Engineer: The binder covers a patch of a bacterial PIN domain-containing protein where helices and loops present aromatic, polar and charged side chains.

The target is: MKLLLDTHVLLWWHNEPSRLSESAHEAISNFDNEIFLSVVNGWEVQIKAQLGKLTLSKPLSVILEQEQATNDFRLLPVTMAHVLALDLFPLHHRDPFDRLLVAQVHQEEMTLVTHDPKLSAYAVPLLW

The starting minibinder, of 83 residues, is: SLSPPELVQKVLSIKRELEKILKKSSNKELRAEFSEILAKIFSFFANSGQSPKSENFSPEEVKKMQEILELLEKLREKVKAAQ

In silico complex, binder last:
Amino acid sequence: MKLLLDTHVLLWWHNEPSRLSESAHEAISNFDNEIFLSVVNGWEVQIKAQLGKLTLSKPLSVILEQEQATNDFRLLPVTMAHVLALDLFPLHHRDPFDRLLVAQVHQEEMTLVTHDPKLSAYAVPLLW
Amino acid sequence: SLSPPELVQKVLSIKRELEKILKKSSNKELRAEFSEILAKIFSFFANSGQSPKSENFSPEEVKKMQEILELLEKLREKVKAAQ
């Protein structure tokens, strides 16, 4: 499966894996699956860290290097096709990071790993 | 003797080699053993502030990575014997 991690799942996987559901932890740990991290995840982390709403135990660049090395995590850029795919999704909620992740999941035919129940309103595959 | 980044690179190289082989394998025992070693690698980096390319791993971190390398080399021999 192709799995796209939301920002909380990425940080929990790296720092607090006990906070993941058993299904999410197993799916991310399974070396048969392809794990993706979006530039949207990195953007959200950097903004929240600057605002003091998020604390990182190590620089984001180190986290990404470690995860790419150990899990072969693939970085997913934001393309214009992803941005235009927002037209397919009504404004169910206001979080621009979540909305763009949903559009990427749809366009790339992935499954979104998330604990957020608000995302169930979108017609994309979810895992938790 | 390997420098810390050379040791890390060797661990990751053998990990990638085994991953490619074991993705195509139906041998549940070997796949489970590999998954246990992967969990040790994940835990090592979760507890480290160091980039995989760092020269600055502590002696204790180097020792843990050497132990992981030994596990990977042992598993690689089992995989070769099963082919």

How do they meet?

Analyst: Binder helices 1 and 2 surround the target's loop residue F31. Helix 2 also reaches target W13, and the loop after it lies against the target helix bearing E65 and Q66. All structures and binding effects here come from computation, not measurement. Each trial mutates the best design so far, the parent.

Engineer: Binder E19, in helix 1, touches target F31, while F42, in helix 2, touches target W13, T70 and N71. What does E19W+F42I do to binding?

Analyst: Predicted binding becomes weaker, so the parent stays. No reliable pose emerges. Isoleucine may lack the reach needed at 42, but neither mutation is isolated.

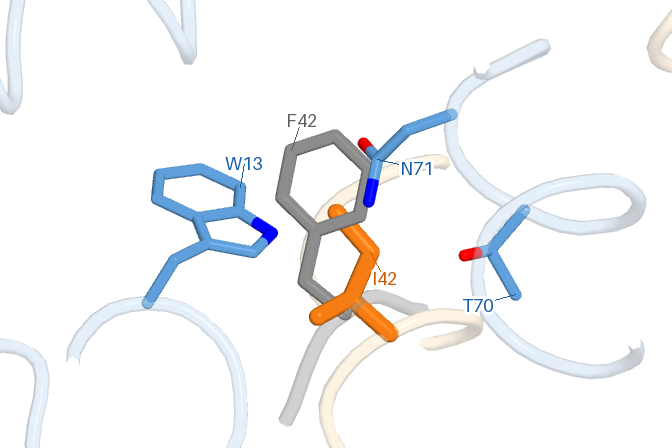
F42I beside target W13, T70 and N71, with the old side chain gray, the new one orange and target residues blue. Only one of the repeated predictions is pictured each time, with dashes for its possible hydrogen bonds; the text counts only contacts that most of the models share.

Engineer: Binder R31, in helix 2, lies against target F31 and forms a salt bridge with D32. Is R31L a stronger binder than the parent?

Analyst: No, it is predicted to be far weaker, with no dependable placement. Leucine cannot pair with aspartate, so the salt bridge probably matters.

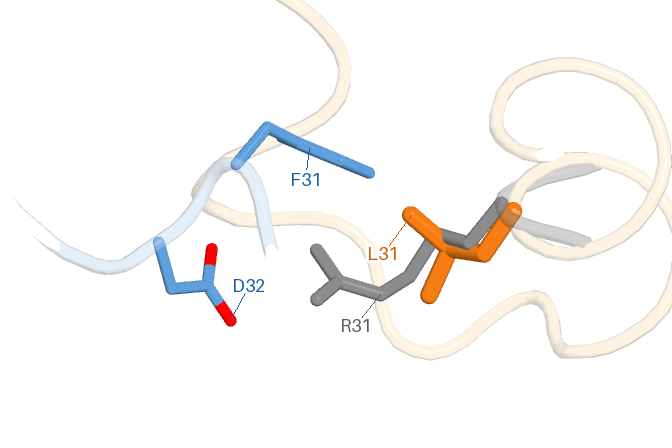
R31L overlaid on the parent's pose, with target F31 and D32.

Engineer: Binder K15, in helix 1, hydrogen-bonds to the backbone of target T70. Does K15T bind less well?

Analyst: Yes, far less well in the prediction, and its pose is uncertain. Threonine is probably too short to reach that backbone.

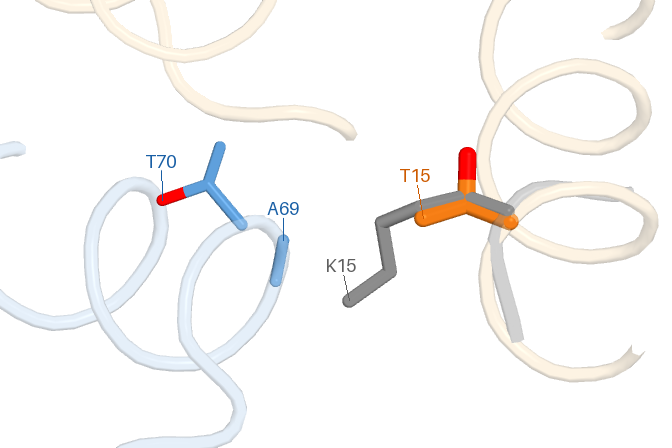
K15T overlaid on the parent's pose, with target A69 and T70.

Engineer: K15R+A46I changes that same lysine and helix 2's A46, whose backbone bonds to target K58. What happens to binding?

Analyst: Computed binding becomes far weaker, leaving no trustworthy contacts. Arginine keeps the charge but alters the bonding geometry, and isoleucine adds bulk. Either could be responsible.

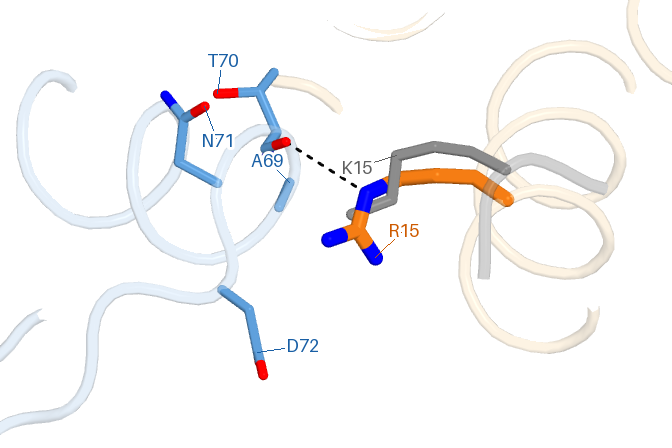
K15R with target A69, T70, N71 and D72.

Engineer: S51, in the binder's loop, hydrogen-bonds to target E65. Is S51N stronger?

Analyst: No, it is modelled as much weaker, without a settled pose. The larger amide may not fit where serine's small hydroxyl does.

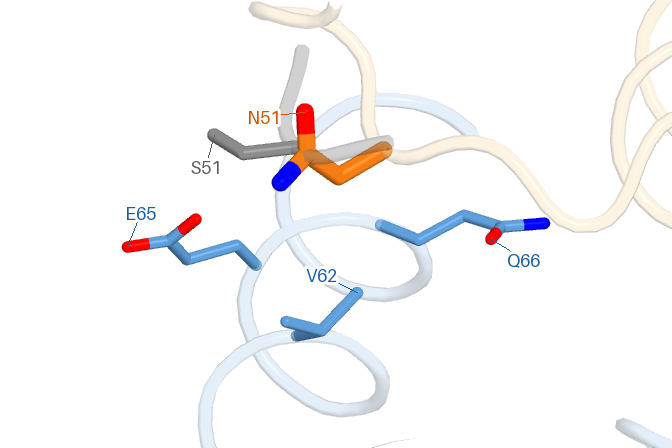
S51N with target V62, E65 and Q66.

Engineer: In binder helix 1, L12 rests on target A69 and K23 on target F31. Does L12Y+K23I bind less well?

Analyst: Yes, predicted binding falls sharply, and the docking is unclear. Tyrosine may crowd A69, or isoleucine may cover F31 less well than lysine's flexible chain.

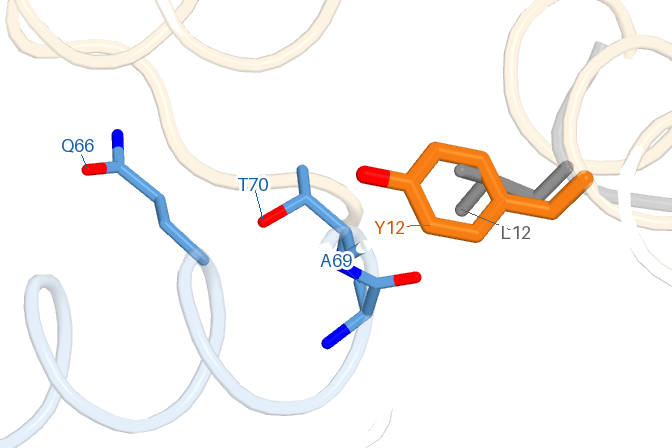
L12Y overlaid on the parent's pose, with target Q66, A69 and T70.

Engineer: Binder K15 bonds to target T70, and the loop's P52 sits against target E65, Q66 and A69. What follows from K15Y+P52S?

Analyst: Binding is expected to become far weaker, and no credible pose appears. Losing either lysine's charged tip or proline's rigid ring could explain it.

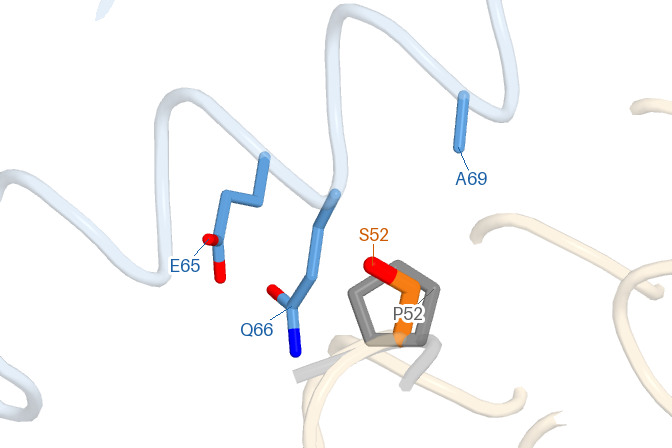
P52S overlaid on the parent's pose, with target E65, Q66 and A69.

Engineer: Binder L22, in helix 1, contacts target F31. Does L22T make a stronger binder?

Analyst: No, a far weaker one by prediction, with its placement unresolved. Small, polar threonine probably covers the aromatic ring poorly. The starting design remains the parent.

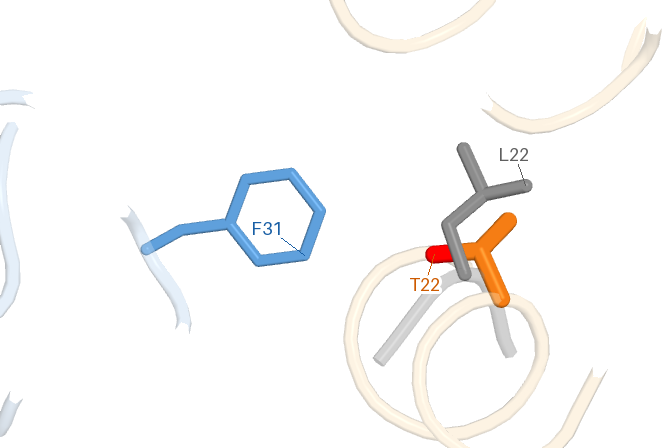
L22T with target F31.

Engineer: In the binder's loop, G49 grazes target V62 and Q66, and Q50 bonds to Q66 through its backbone. Does G49D+Q50E bind less well?

Analyst: No, it is predicted to bind better and becomes the parent. E50 keeps the backbone bond, while D49 only brushes target S57, K58, V62 and Q66. Added negative charge near K58 may help, but the contacts establish no cause, and neither mutation can take sole credit.

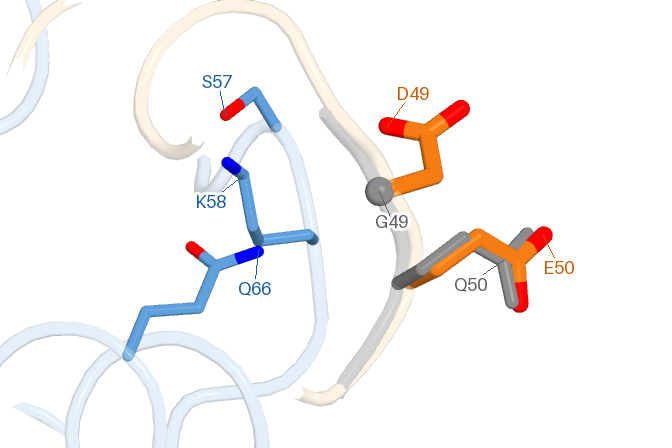
G49D+Q50E with target S57, K58 and Q66.

Engineer: Binder L22 still meets target F31, while S51 now only skims target V62 and E65. How does L22I+S51T affect binding?

Analyst: Modelled binding becomes far weaker, with no reliable arrangement. Both new side chains branch next to the backbone, which might disturb the helix packing or the loop's shape.

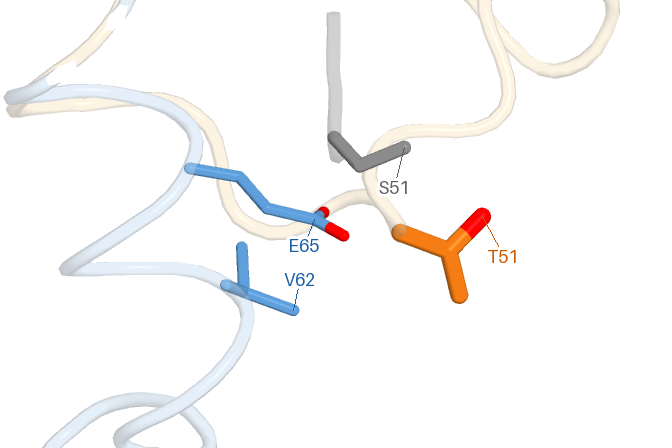
S51T overlaid on the parent's pose, with target V62 and E65.

Engineer: P52V alone replaces the binder proline lying against target E65, Q66 and A69. Is it stronger than the parent?

Analyst: No, it is computed to be far weaker and cannot be placed with confidence. Valine is also nonpolar, so proline's shape or backbone constraint probably matters, consistent with the earlier variant containing P52S.

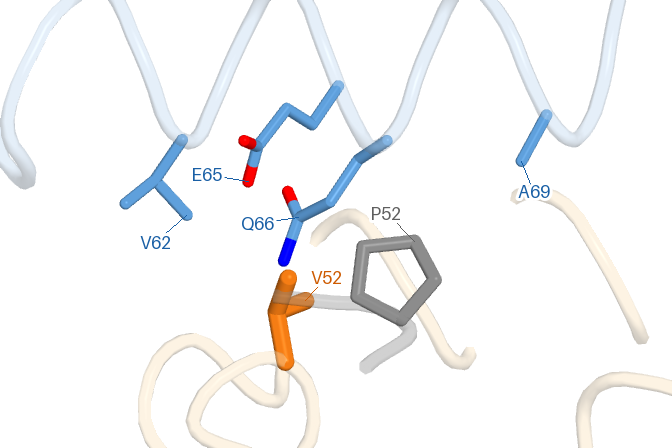
P52V overlaid on the parent's pose, with target V62, E65, Q66 and A69.

Engineer: Binder L22 touches target F31, and F42 touches target W13, T70 and N71. Does L22F+F42L bind less well?

Analyst: Yes, less well, according to the prediction. F22 still meets F31, but L42 retains only W13. Elsewhere, binder K15 gains packing against target T70, and K23 against target D32. Leucine's shorter reach may cost more than these contacts add, though F22 could also contribute.

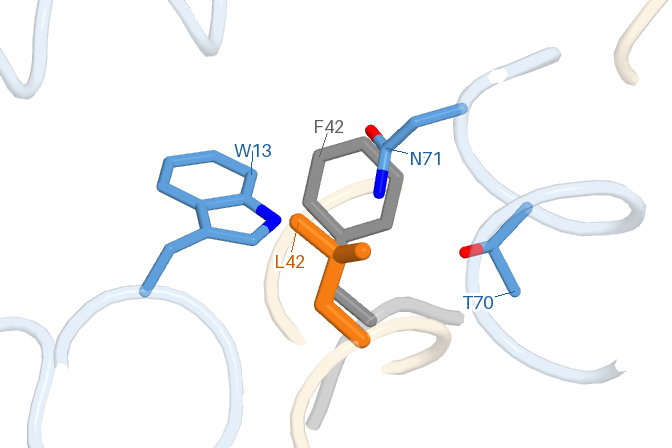
F42L with target W13, T70 and N71.

Engineer: Binder F34, in helix 2, also presses against target F31. What is the consequence of F34W?

Analyst: Predicted binding becomes far weaker. W34 holds no consistent target contact, binder L22 and R31 lose target F31, and R31 loses its bridge to D32. Binder K23 bridges to D32 instead, and L12 touches target T70. The larger ring probably disrupts the fit around F31.

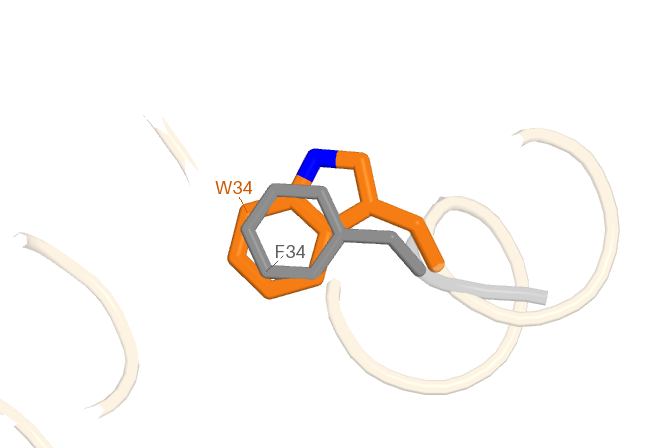
F34W with the parent overlaid on the new pose and no target residue near enough to draw.

Engineer: Binder E19 lies on target F31, close to the like charge of target D72. Is E19K a stronger binder?

Analyst: Yes, it is predicted to be stronger, and it joins G49D+Q50E in the parent. K19 keeps the F31 contact and forms a salt bridge with D72, while binder K23 gains contact with target D32. Turning repulsion into attraction is the likely benefit, one that the earlier tryptophan could not offer through charge.

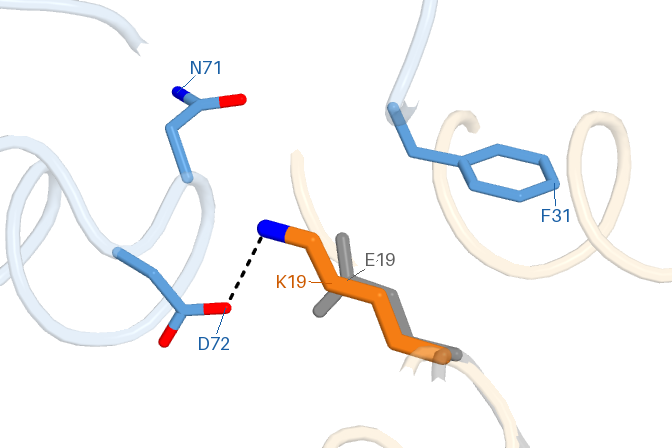
E19K with target F31, N71 and D72.

Engineer: In this parent, binder F42 rests against target W13 and H14. Does F42R bind less well?

Analyst: No, it is modelled to bind better and is carried forward. R42 still lies against W13 and hydrogen-bonds to target N71 and the backbone of S29. This site seems to suit a long chain with a polar tip, which isoleucine and leucine lack.

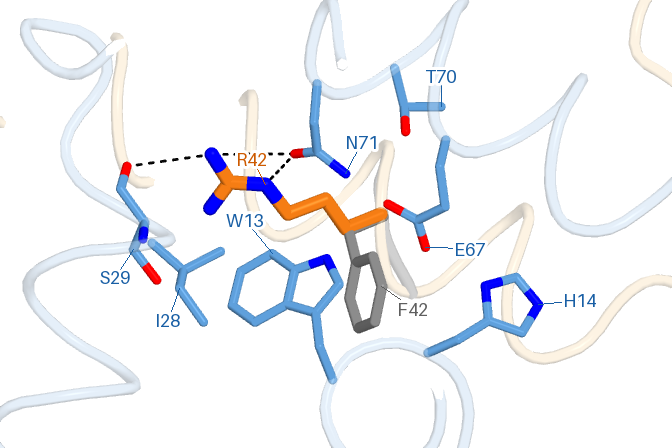
F42R with target W13, H14, I28, S29, E67, T70 and N71.

Engineer: Binder R16, in helix 1, scarcely reaches target D72, and R42 has those contacts with W13, S29 and N71. What effect does R16N+R42Q have?

Analyst: Essentially none: predicted binding is about the same, so the parent stays. N16 remains at the fringe of D72. Q42 touches target W13 and T70 and hydrogen-bonds to E67 and N71. Glutamine may supply a similar mix of packing and bonding, although the two mutations could offset each other.

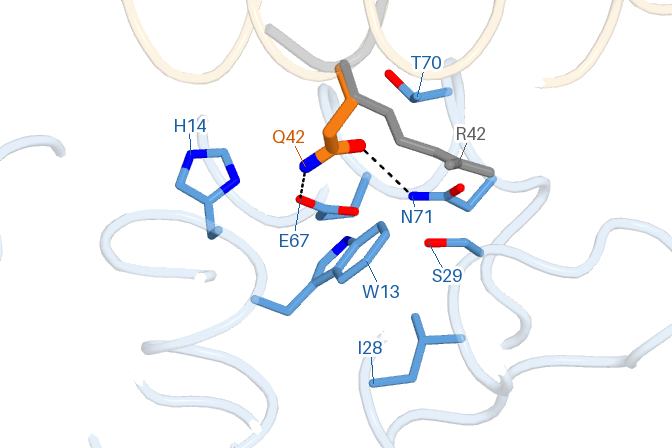
R42Q with target W13, H14, I28, S29, E67, T70 and N71.

Engineer: Which design is best overall?

Analyst: The one carrying E19K+F42R+G49D+Q50E. It is predicted to bind far better than the start, with a confidently modelled interface.

Its sequence is: SLSPPELVQKVLSIKRELKKILKKSSNKELRAEFSEILAKIRSFFANSDESPKSENFSPEEVKKMQEILELLEKLREKVKAAQ

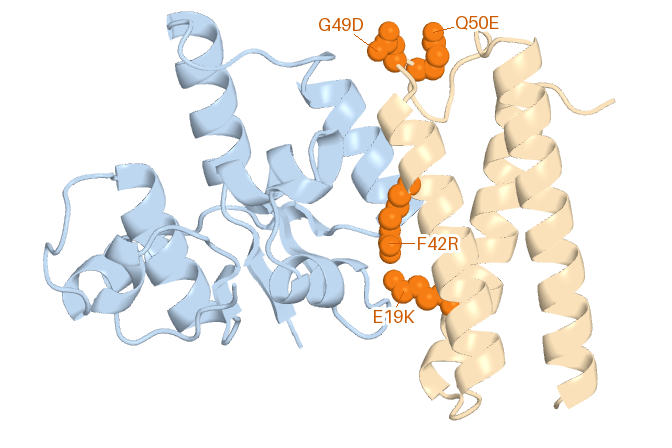
The whole final complex, with the target pale blue, the binder pale orange and side chains that differ from the start as orange spheres.

Engineer: What does this target want from a binder?

Analyst: The predictions favor a close nonpolar fit around target F31, made by binder L22, F34 and L38 and the carbon chains of K19, K23 and R31. Around it they favor positive charges facing the target's acids: R31 pairs with D32, and K15 and K19 with D72. K15 also bonds to the target backbone at A69 and T70.

At binder position 42, they favor a side chain that both lies against target W13 and hydrogen-bonds to N71, as arginine does and glutamine also can. Along the target helix from E65 to T70, binder L12, I41, F45 and P52 supply nonpolar packing. The binder backbone at 45, 46, 48 and 50 holds target K58 and Q66, and the acidic D49 and E50 are favored as a pair.

The predictions argue against enlarging binder F34, making L22 small and polar, trading K15 or R31 for shorter neutral residues, or replacing S51 or P52 in the loop. They favor keeping that packing and loop intact while matching nearby target charges and hydrogen-bonding groups.